# Minibinder design review: a Pseudomonas LuxR-family regulator

The target was a LuxR-family transcriptional regulator from Pseudomonas, possibly a single domain of it.

Target sequence: MSGKPLTPTELEILRWASEGKTVWEISQIRATSEATVKFHLRNIYGKLDVTNRVQAMNEASRQGLC

Starting binder, 88 residues: SSEELIRLLRRLYRVLEREPITDEVLSEAYRTLREIGSDYPDEAEEVISAAADFIHVGRRGFLEEADRLRRRAMRAVRAALRRLEAQQ

Here is the predicted structure of the unmutated complex.
Amino acid sequence: MSGKPLTPTELEILRWASEGKTVWEISQIRATSEATVKFHLRNIYGKLDVTNRVQAMNEASRQGLC
Amino acid sequence: SSEELIRLLRRLYRVLEREPITDEVLSEAYRTLREIGSDYPDEAEEVISAAADFIHVGRRGFLEEADRLRRRAMRAVRAALRRLEAQQ
Repeated sequence: MSGKPLTPTELEILRWASEGKTVWEISQIRATSEATVKFHLRNIYGKLDVTNRVQAMNEASRQGLC
Repeated sequence: SSEELIRLLRRLYRVLEREPITDEVLSEAYRTLREIGSDYPDEAEEVISAAADFIHVGRRGFLEEADRLRRRAMRAVRAALRRLEAQQ
């Protein structure tokens, strides 16, 4: 996973997370479950080579993704 | 590629049709879904949504609800396969 580009769906979810939206809020925006949002976040973390949300936000900022 | 996604979806379907719903079934479904979600999150969004719900509920032990979600996930996989195979 590490090094693979984020897809459009993953970029949207990452952007909302960087705006401080909760998993619940993101699930409402996407009309999906929290389980689905968490699944996407796990894949995003893998692509960014991080393990949690704080690390993901720092890495996204460093790469200019959000 | 479409061929790789079709192969992964067929593998997921074979896992989802197994009964009873065991930890092995849930683990195999999750691993296969991770491969799908890594490379094809946009193409397989409906499958991901349905299967993620099944795995979440199944891991918590709510087996009647998990069985309903299993069937929903199987329907999503069939629909995705029909769309992809029609493009070949």

All structures and binding outcomes here were computed rather than measured, with each call resting on how a structure prediction model rated the interface.

## 1. A52P

With A52P, binding to the target was predicted to be better. In binder helix 3, alanine had only grazed target A35, T36 and F39, whereas proline sat against all three. Binder I48 also gained a backbone hydrogen bond to target T36, while binder H56 eased away from target A35. Proline often strains a helix, but here its compact nonpolar ring probably filled space that alanine left open. This design became the parent.

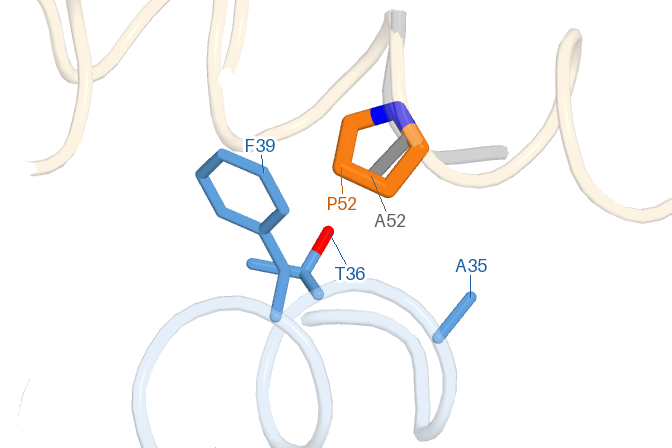
A52P beside target A35, T36 and F39, with the old side chain gray, the new one orange and target residues blue. Dashes in these pictures mark polar contacts in a single prediction; the text counts only contacts that most of the models share.

## 2. Y30N/S49H

I'd call Y30N/S49H a heavy loser for predicted binding. In binder helix 2, Y30 had rested on target F39, and the smaller, polar asparagine kept no consistent contact. In helix 3, histidine reached target T32 and hydrogen-bonded to it, where serine had hardly engaged. Binder R34 lost its hydrogen bond to target N43. Uncovering F39 may have cost more than the new bond returned, though the substitutions were not separated. Neither was kept.

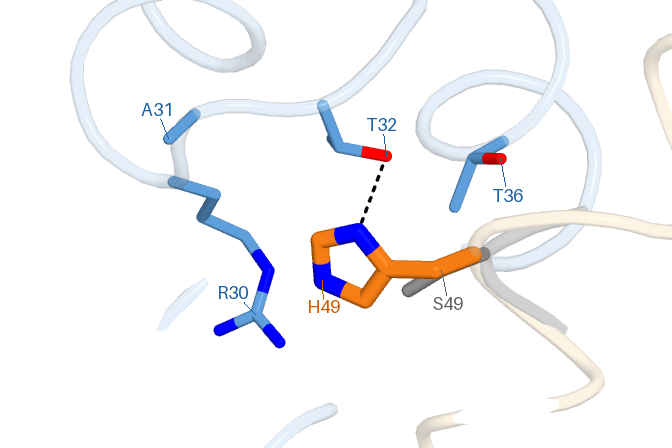
S49H with target R30, A31, T32 and T36.

## 3. I48T

The I48T variant's predicted affinity decreased. Isoleucine in helix 3 had lain against target F39 and H40. Threonine kept F39 and the backbone hydrogen bond to target T36 but lost H40, and binder Y30 came off F39. A shorter, more polar side chain apparently could not span both rings. I48 stayed.

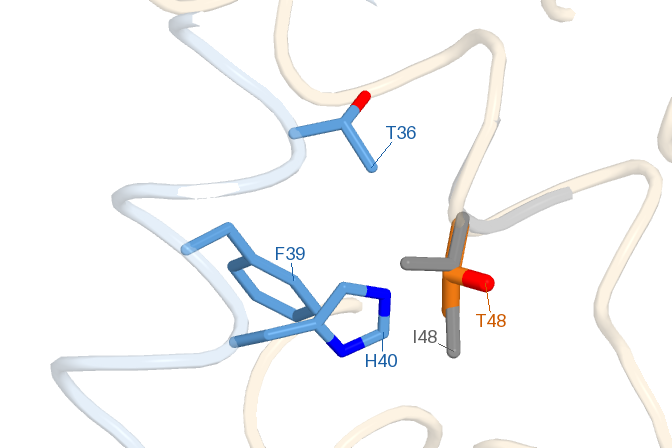
I48T with target T36, F39 and H40.

## 4. H56S

With H56S, binding was expected to be comparable. In the parent, this helix 3 histidine only brushed target A35, and serine did the same. The position seemed too peripheral for the ring to matter, and the parent was retained.

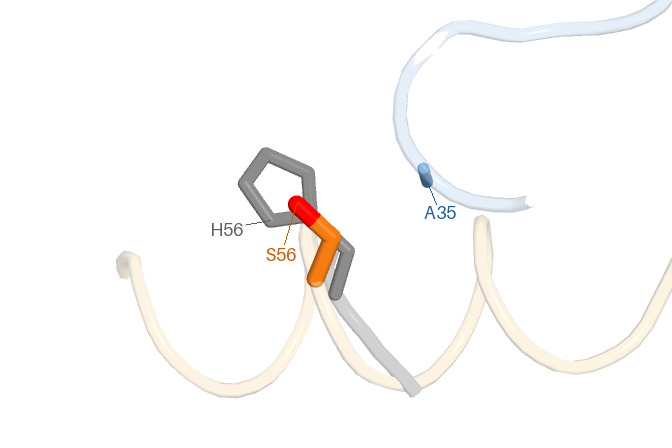
H56S next to target A35.

## 5. L33E/R34Y

I'd rate L33E/R34Y a major loser for predicted binding. Both original helix 2 residues had leaned on target F39, and R34 had also hydrogen-bonded to target N43 despite lying near the positively charged target R42. The variant could not be placed reliably, so its contacts were unknown. Putting a carboxylate where leucine had covered an aromatic ring was a plausible cause, but the tyrosine could also have contributed. Both were dropped.

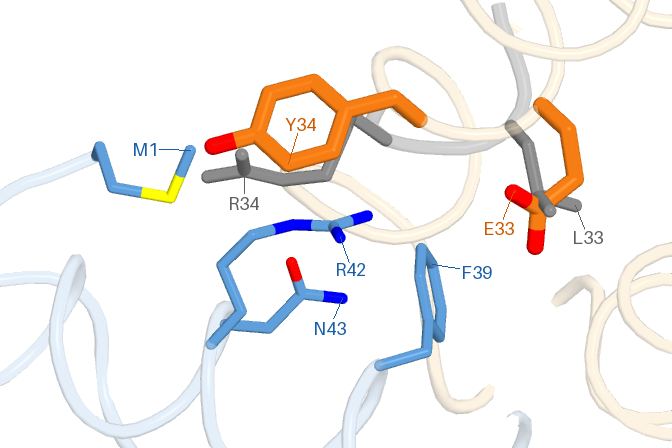
L33E/R34Y with target M1, F39, R42 and N43.

## 6. D39L/P41K

The D39L/P41K variant's modelled affinity fell sharply. In helix 2, binder D39 had formed a salt bridge with target K4, and binder P41 had sat against target T7. No trustworthy binding mode emerged for the variant. Leucine could not pair with K4, and the added lysine made this stretch more positive still, which may have repelled that target residue. The parent was unchanged.

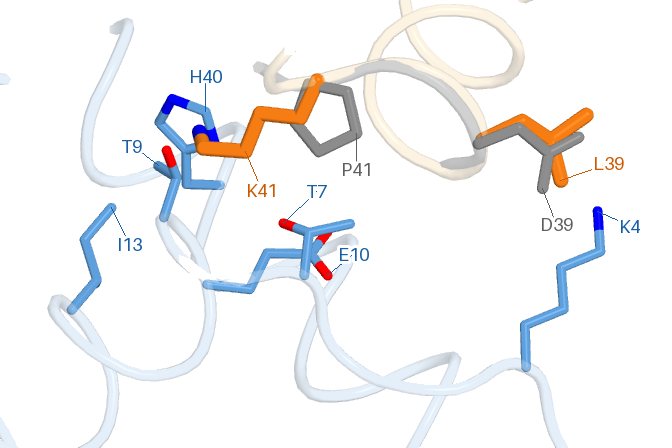
D39L/P41K, overlaid on the parent's pose, with target K4, T7, T9, E10, I13 and H40.

## 7. R34E/D42E

With R34E/D42E, predicted binding remained comparable. Glutamate at binder position 34 only skimmed target M1, F39 and N43, giving up arginine's packing and hydrogen bond but also its like-charge encounter with target R42. Further along helix 2, E42 kept the hydrogen bond to target T9 and added one to its backbone. Elsewhere, binder R59 approached target R42, and binder I48 left target H40. Gains and losses may have cancelled, and the pair was not adopted.

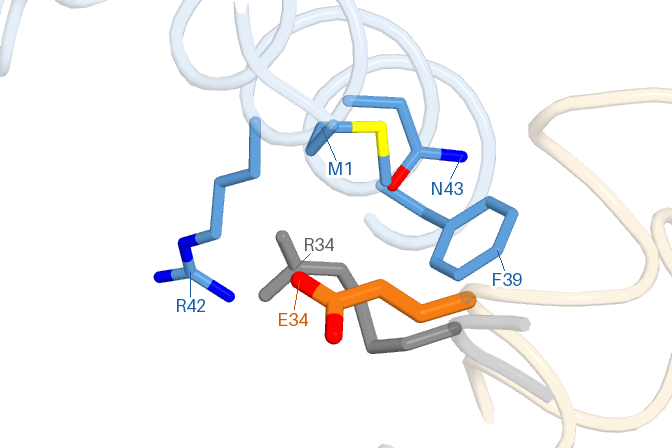
R34E with target M1, F39, R42 and N43.

## 8. D42E/D53S

I'd call D42E/D53S a loser for predicted binding. Binder E42 still hydrogen-bonded to target T9, and binder R34 picked up target M1. In helix 3, however, serine lost the hydrogen bond that D53 had made to target S33, leaving only faint contact with target S33 and A35. Because D42E had also appeared in a neutral design, D53S was the likelier cause, although it was never tested alone. Both aspartates stayed.

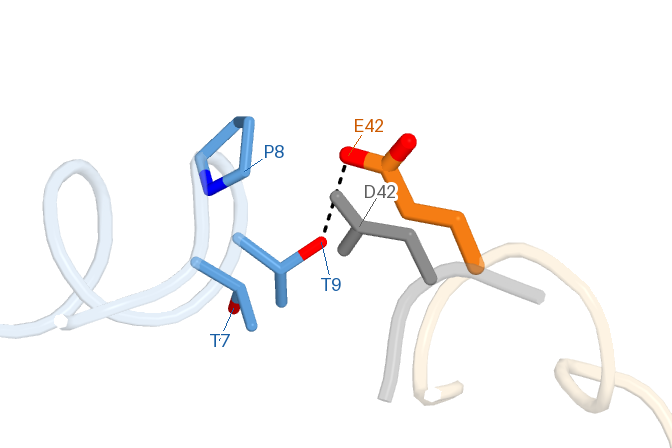
D42E with target T7, P8 and T9.

## 9. P41N/S49A

The P41N/S49A variant's predicted affinity increased. Binder P41 had simply rested on target T7. Asparagine, whose amide can both donate and accept, hydrogen-bonded to target T7 and E10 and lay against T7 and H40. Binder A49 was as marginal to target T32 and T36 as serine had been, and binder R34 gained contact with target M1. The new polar contacts may have helped, as may alanine's preference for helices. The pair joined A52P in the new parent.

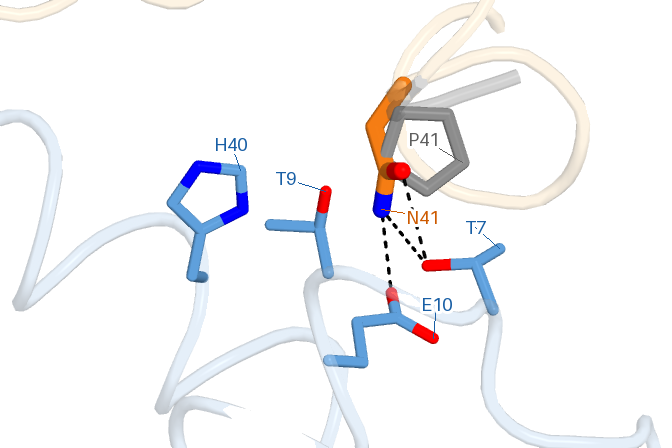
P41N with target T7, T9, E10 and H40.

## 10. L33F/P52I

With L33F/P52I, binding was predicted to be much poorer. Binder L33 and P52 had both met target F39, from helices 2 and 3, with P52 also covering target A35 and T36. The model found no dependable placement for the variant. Both replacements were hydrophobic but larger, so they may have overfilled a snug site. Neither was carried forward.

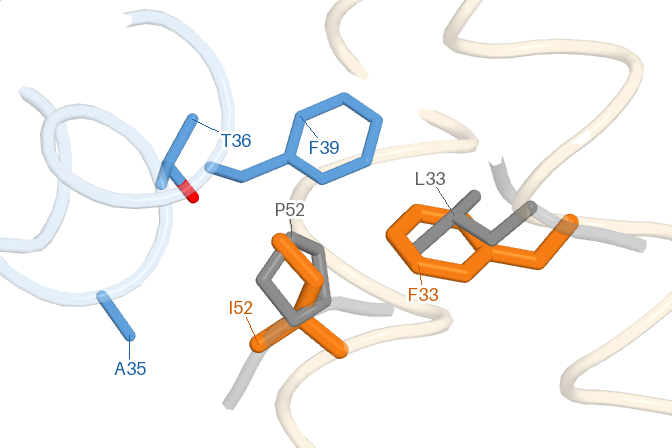
L33F/P52I with target A35, T36 and F39.

## 11. D39Y

I'd judge D39Y a heavy loser for predicted binding. The salt bridge to target K4 disappeared, and tyrosine made only glancing contact with target T7. Neighbouring contacts rearranged: binder Y40 settled on target T7 and P8, and binder E45 hydrogen-bonded to target T9, while binder S38 lost its backbone bond to target K47 and binder R34 left target M1 and R42. This lone substitution suggested that the aspartate helped hold helix 2 in position. D39 was retained.

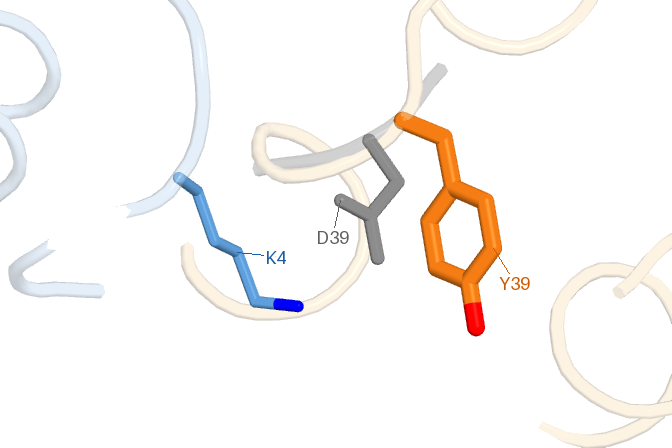
D39Y beside target K4.

## 12. R34F/D53F

The R34F/D53F variant's computed affinity dropped steeply. Binder R34 had touched target M1 and F39 and hydrogen-bonded to target N43, while binder D53 had bonded to target S33. The variant's docking was too uncertain to read. Phenylalanine's side chain could supply neither hydrogen bond, and its rigid bulk may have fitted poorly at either site. The parent stood.

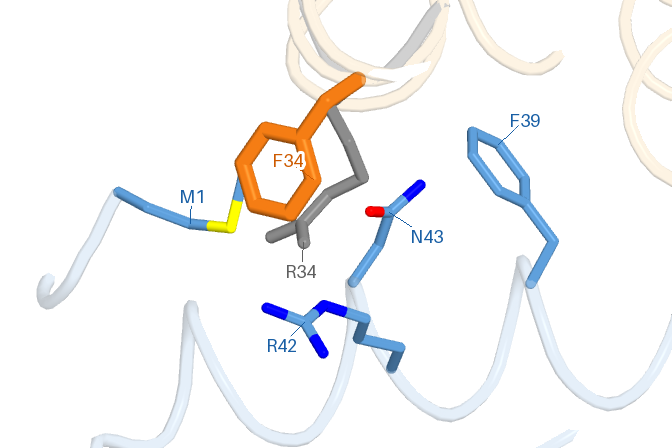
R34F, superimposed on the parent's pose, with target M1, F39, R42 and N43.

## 13. L33F/D42Y

With L33F/D42Y, binding was expected to be far poorer. Aromatic rings replaced the leucine against target F39 and the aspartate hydrogen-bonded to target T9, and no credible complex resulted. L33F had now appeared in two designs with large losses, which cast suspicion on extra bulk there without clearing either partner substitution. Both changes were discarded.

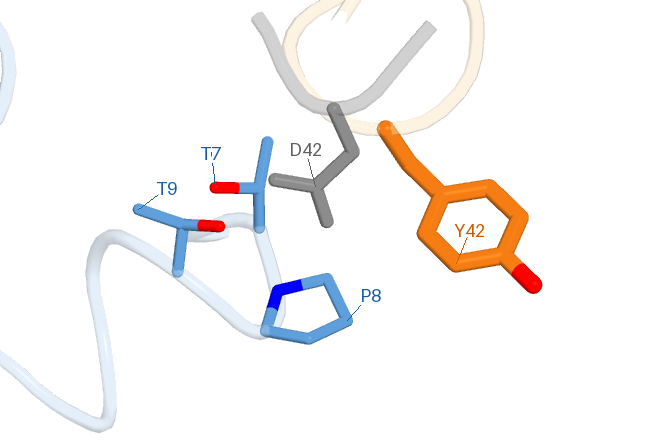
D42Y with target T7, P8 and T9.

## 14. E45F

I'd call E45F neutral for predicted binding. In helix 3, glutamate had formed a salt bridge with target R30. Phenylalanine found no lasting partner, and binder R34 lost target M1. The contacts did not explain the unchanged outcome, though an exposed salt bridge can be worth little when water competes for both charges. E45 stayed.

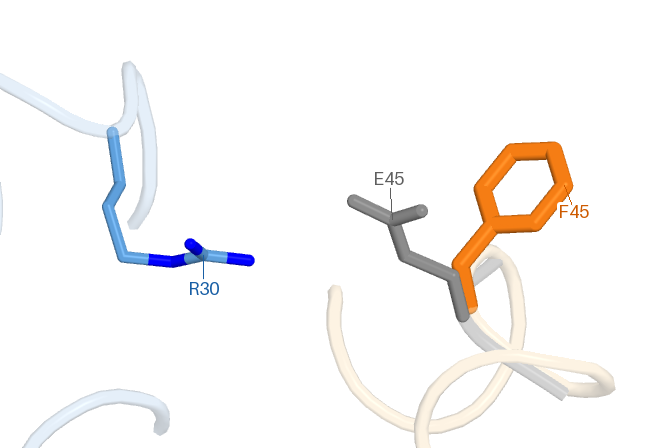
E45F beside target R30.

## 15. S38L/P52R

The S38L/P52R variant's predicted affinity decreased greatly. In helix 2, binder S38 had hydrogen-bonded to target K4 and, through a backbone contact, to target K47. Binder P52 had nestled against target A35, T36 and F39. The variant had no reliable bound arrangement. A long, charged arginine probably suited that small, largely nonpolar site badly, and leucine may have crowded the lysines. Neither was kept.

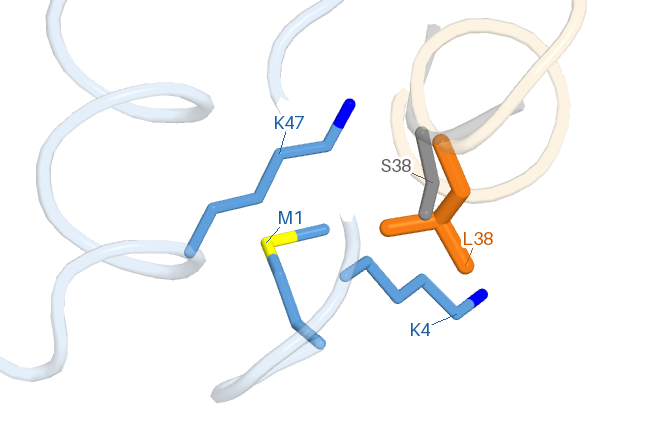
S38L, overlaid on the parent's pose, with target M1, K4 and K47.

## 16. S38T/N41G

With S38T/N41G, binding was predicted to be better. Binder T38 kept the backbone hydrogen bond to target K47 and exchanged serine's bond to target K4 for packing against target M1 and K4. Binder G41 gave up asparagine's contacts with target T7, E10 and H40, so those were evidently dispensable in this combination. Threonine's extra methyl may have improved the fit, or glycine may have relaxed the backbone near the end of helix 2. Both were kept.

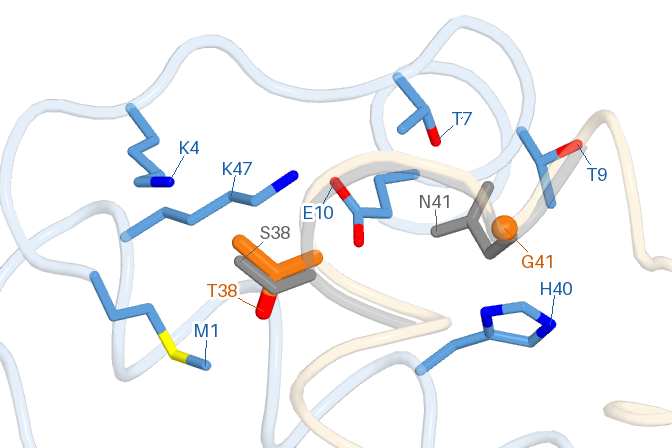
S38T/N41G with target M1, K4, T7, T9, E10, H40 and K47.

## What the predictions favored

The best design overall was design 16, carrying S38T/P41G/S49A/A52P relative to the start. Its predicted binding was far better than the starting binder's, and its interface was modelled with confidence.

Final sequence: SSEELIRLLRRLYRVLEREPITDEVLSEAYRTLREIGTDYGDEAEEVIAAAPDFIHVGRRGFLEEADRLRRRAMRAVRAALRRLEAQQ

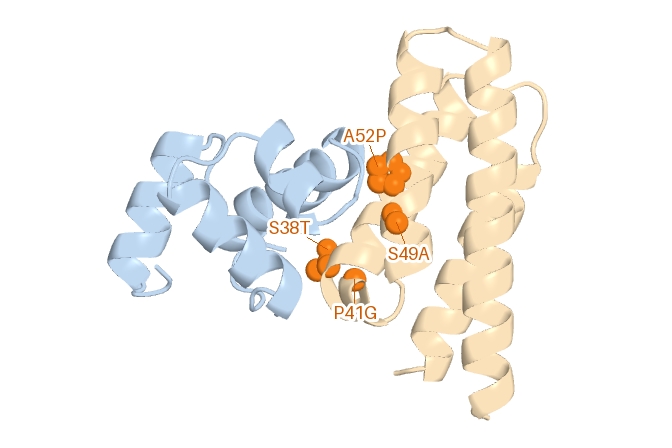
The final complex, with the target pale blue, the binder pale orange and side chains that differ from the start as orange spheres.

The predictions favored close-fitting hydrophobic cover around target F39, supplied by binder Y30, L33, I48 and P52 together with R34. Single substitutions supported isoleucine over threonine at binder position 48 and proline over alanine at 52. Paired substitutions pointed, less directly, to keeping the aromatic at 30 and the leucine at 33.

Around that core, they favored short polar side chains on the binder: above all D39 facing target K4, along with D53 for target S33, D42 for target T9, and T38 beside target M1, K4 and K47. Small residues served at binder positions 41 and 49. Positions 45 and 56 each tolerated a very different side chain, and 34 accepted glutamate alongside D42E.

The predictions argued against shrinking I48 or losing the acid at binder position 39. With the caution due to paired changes, they also argued against charge or added bulk at 33 and 52, aromatics at 34, and large hydrophobic residues at 38, 42 and 53.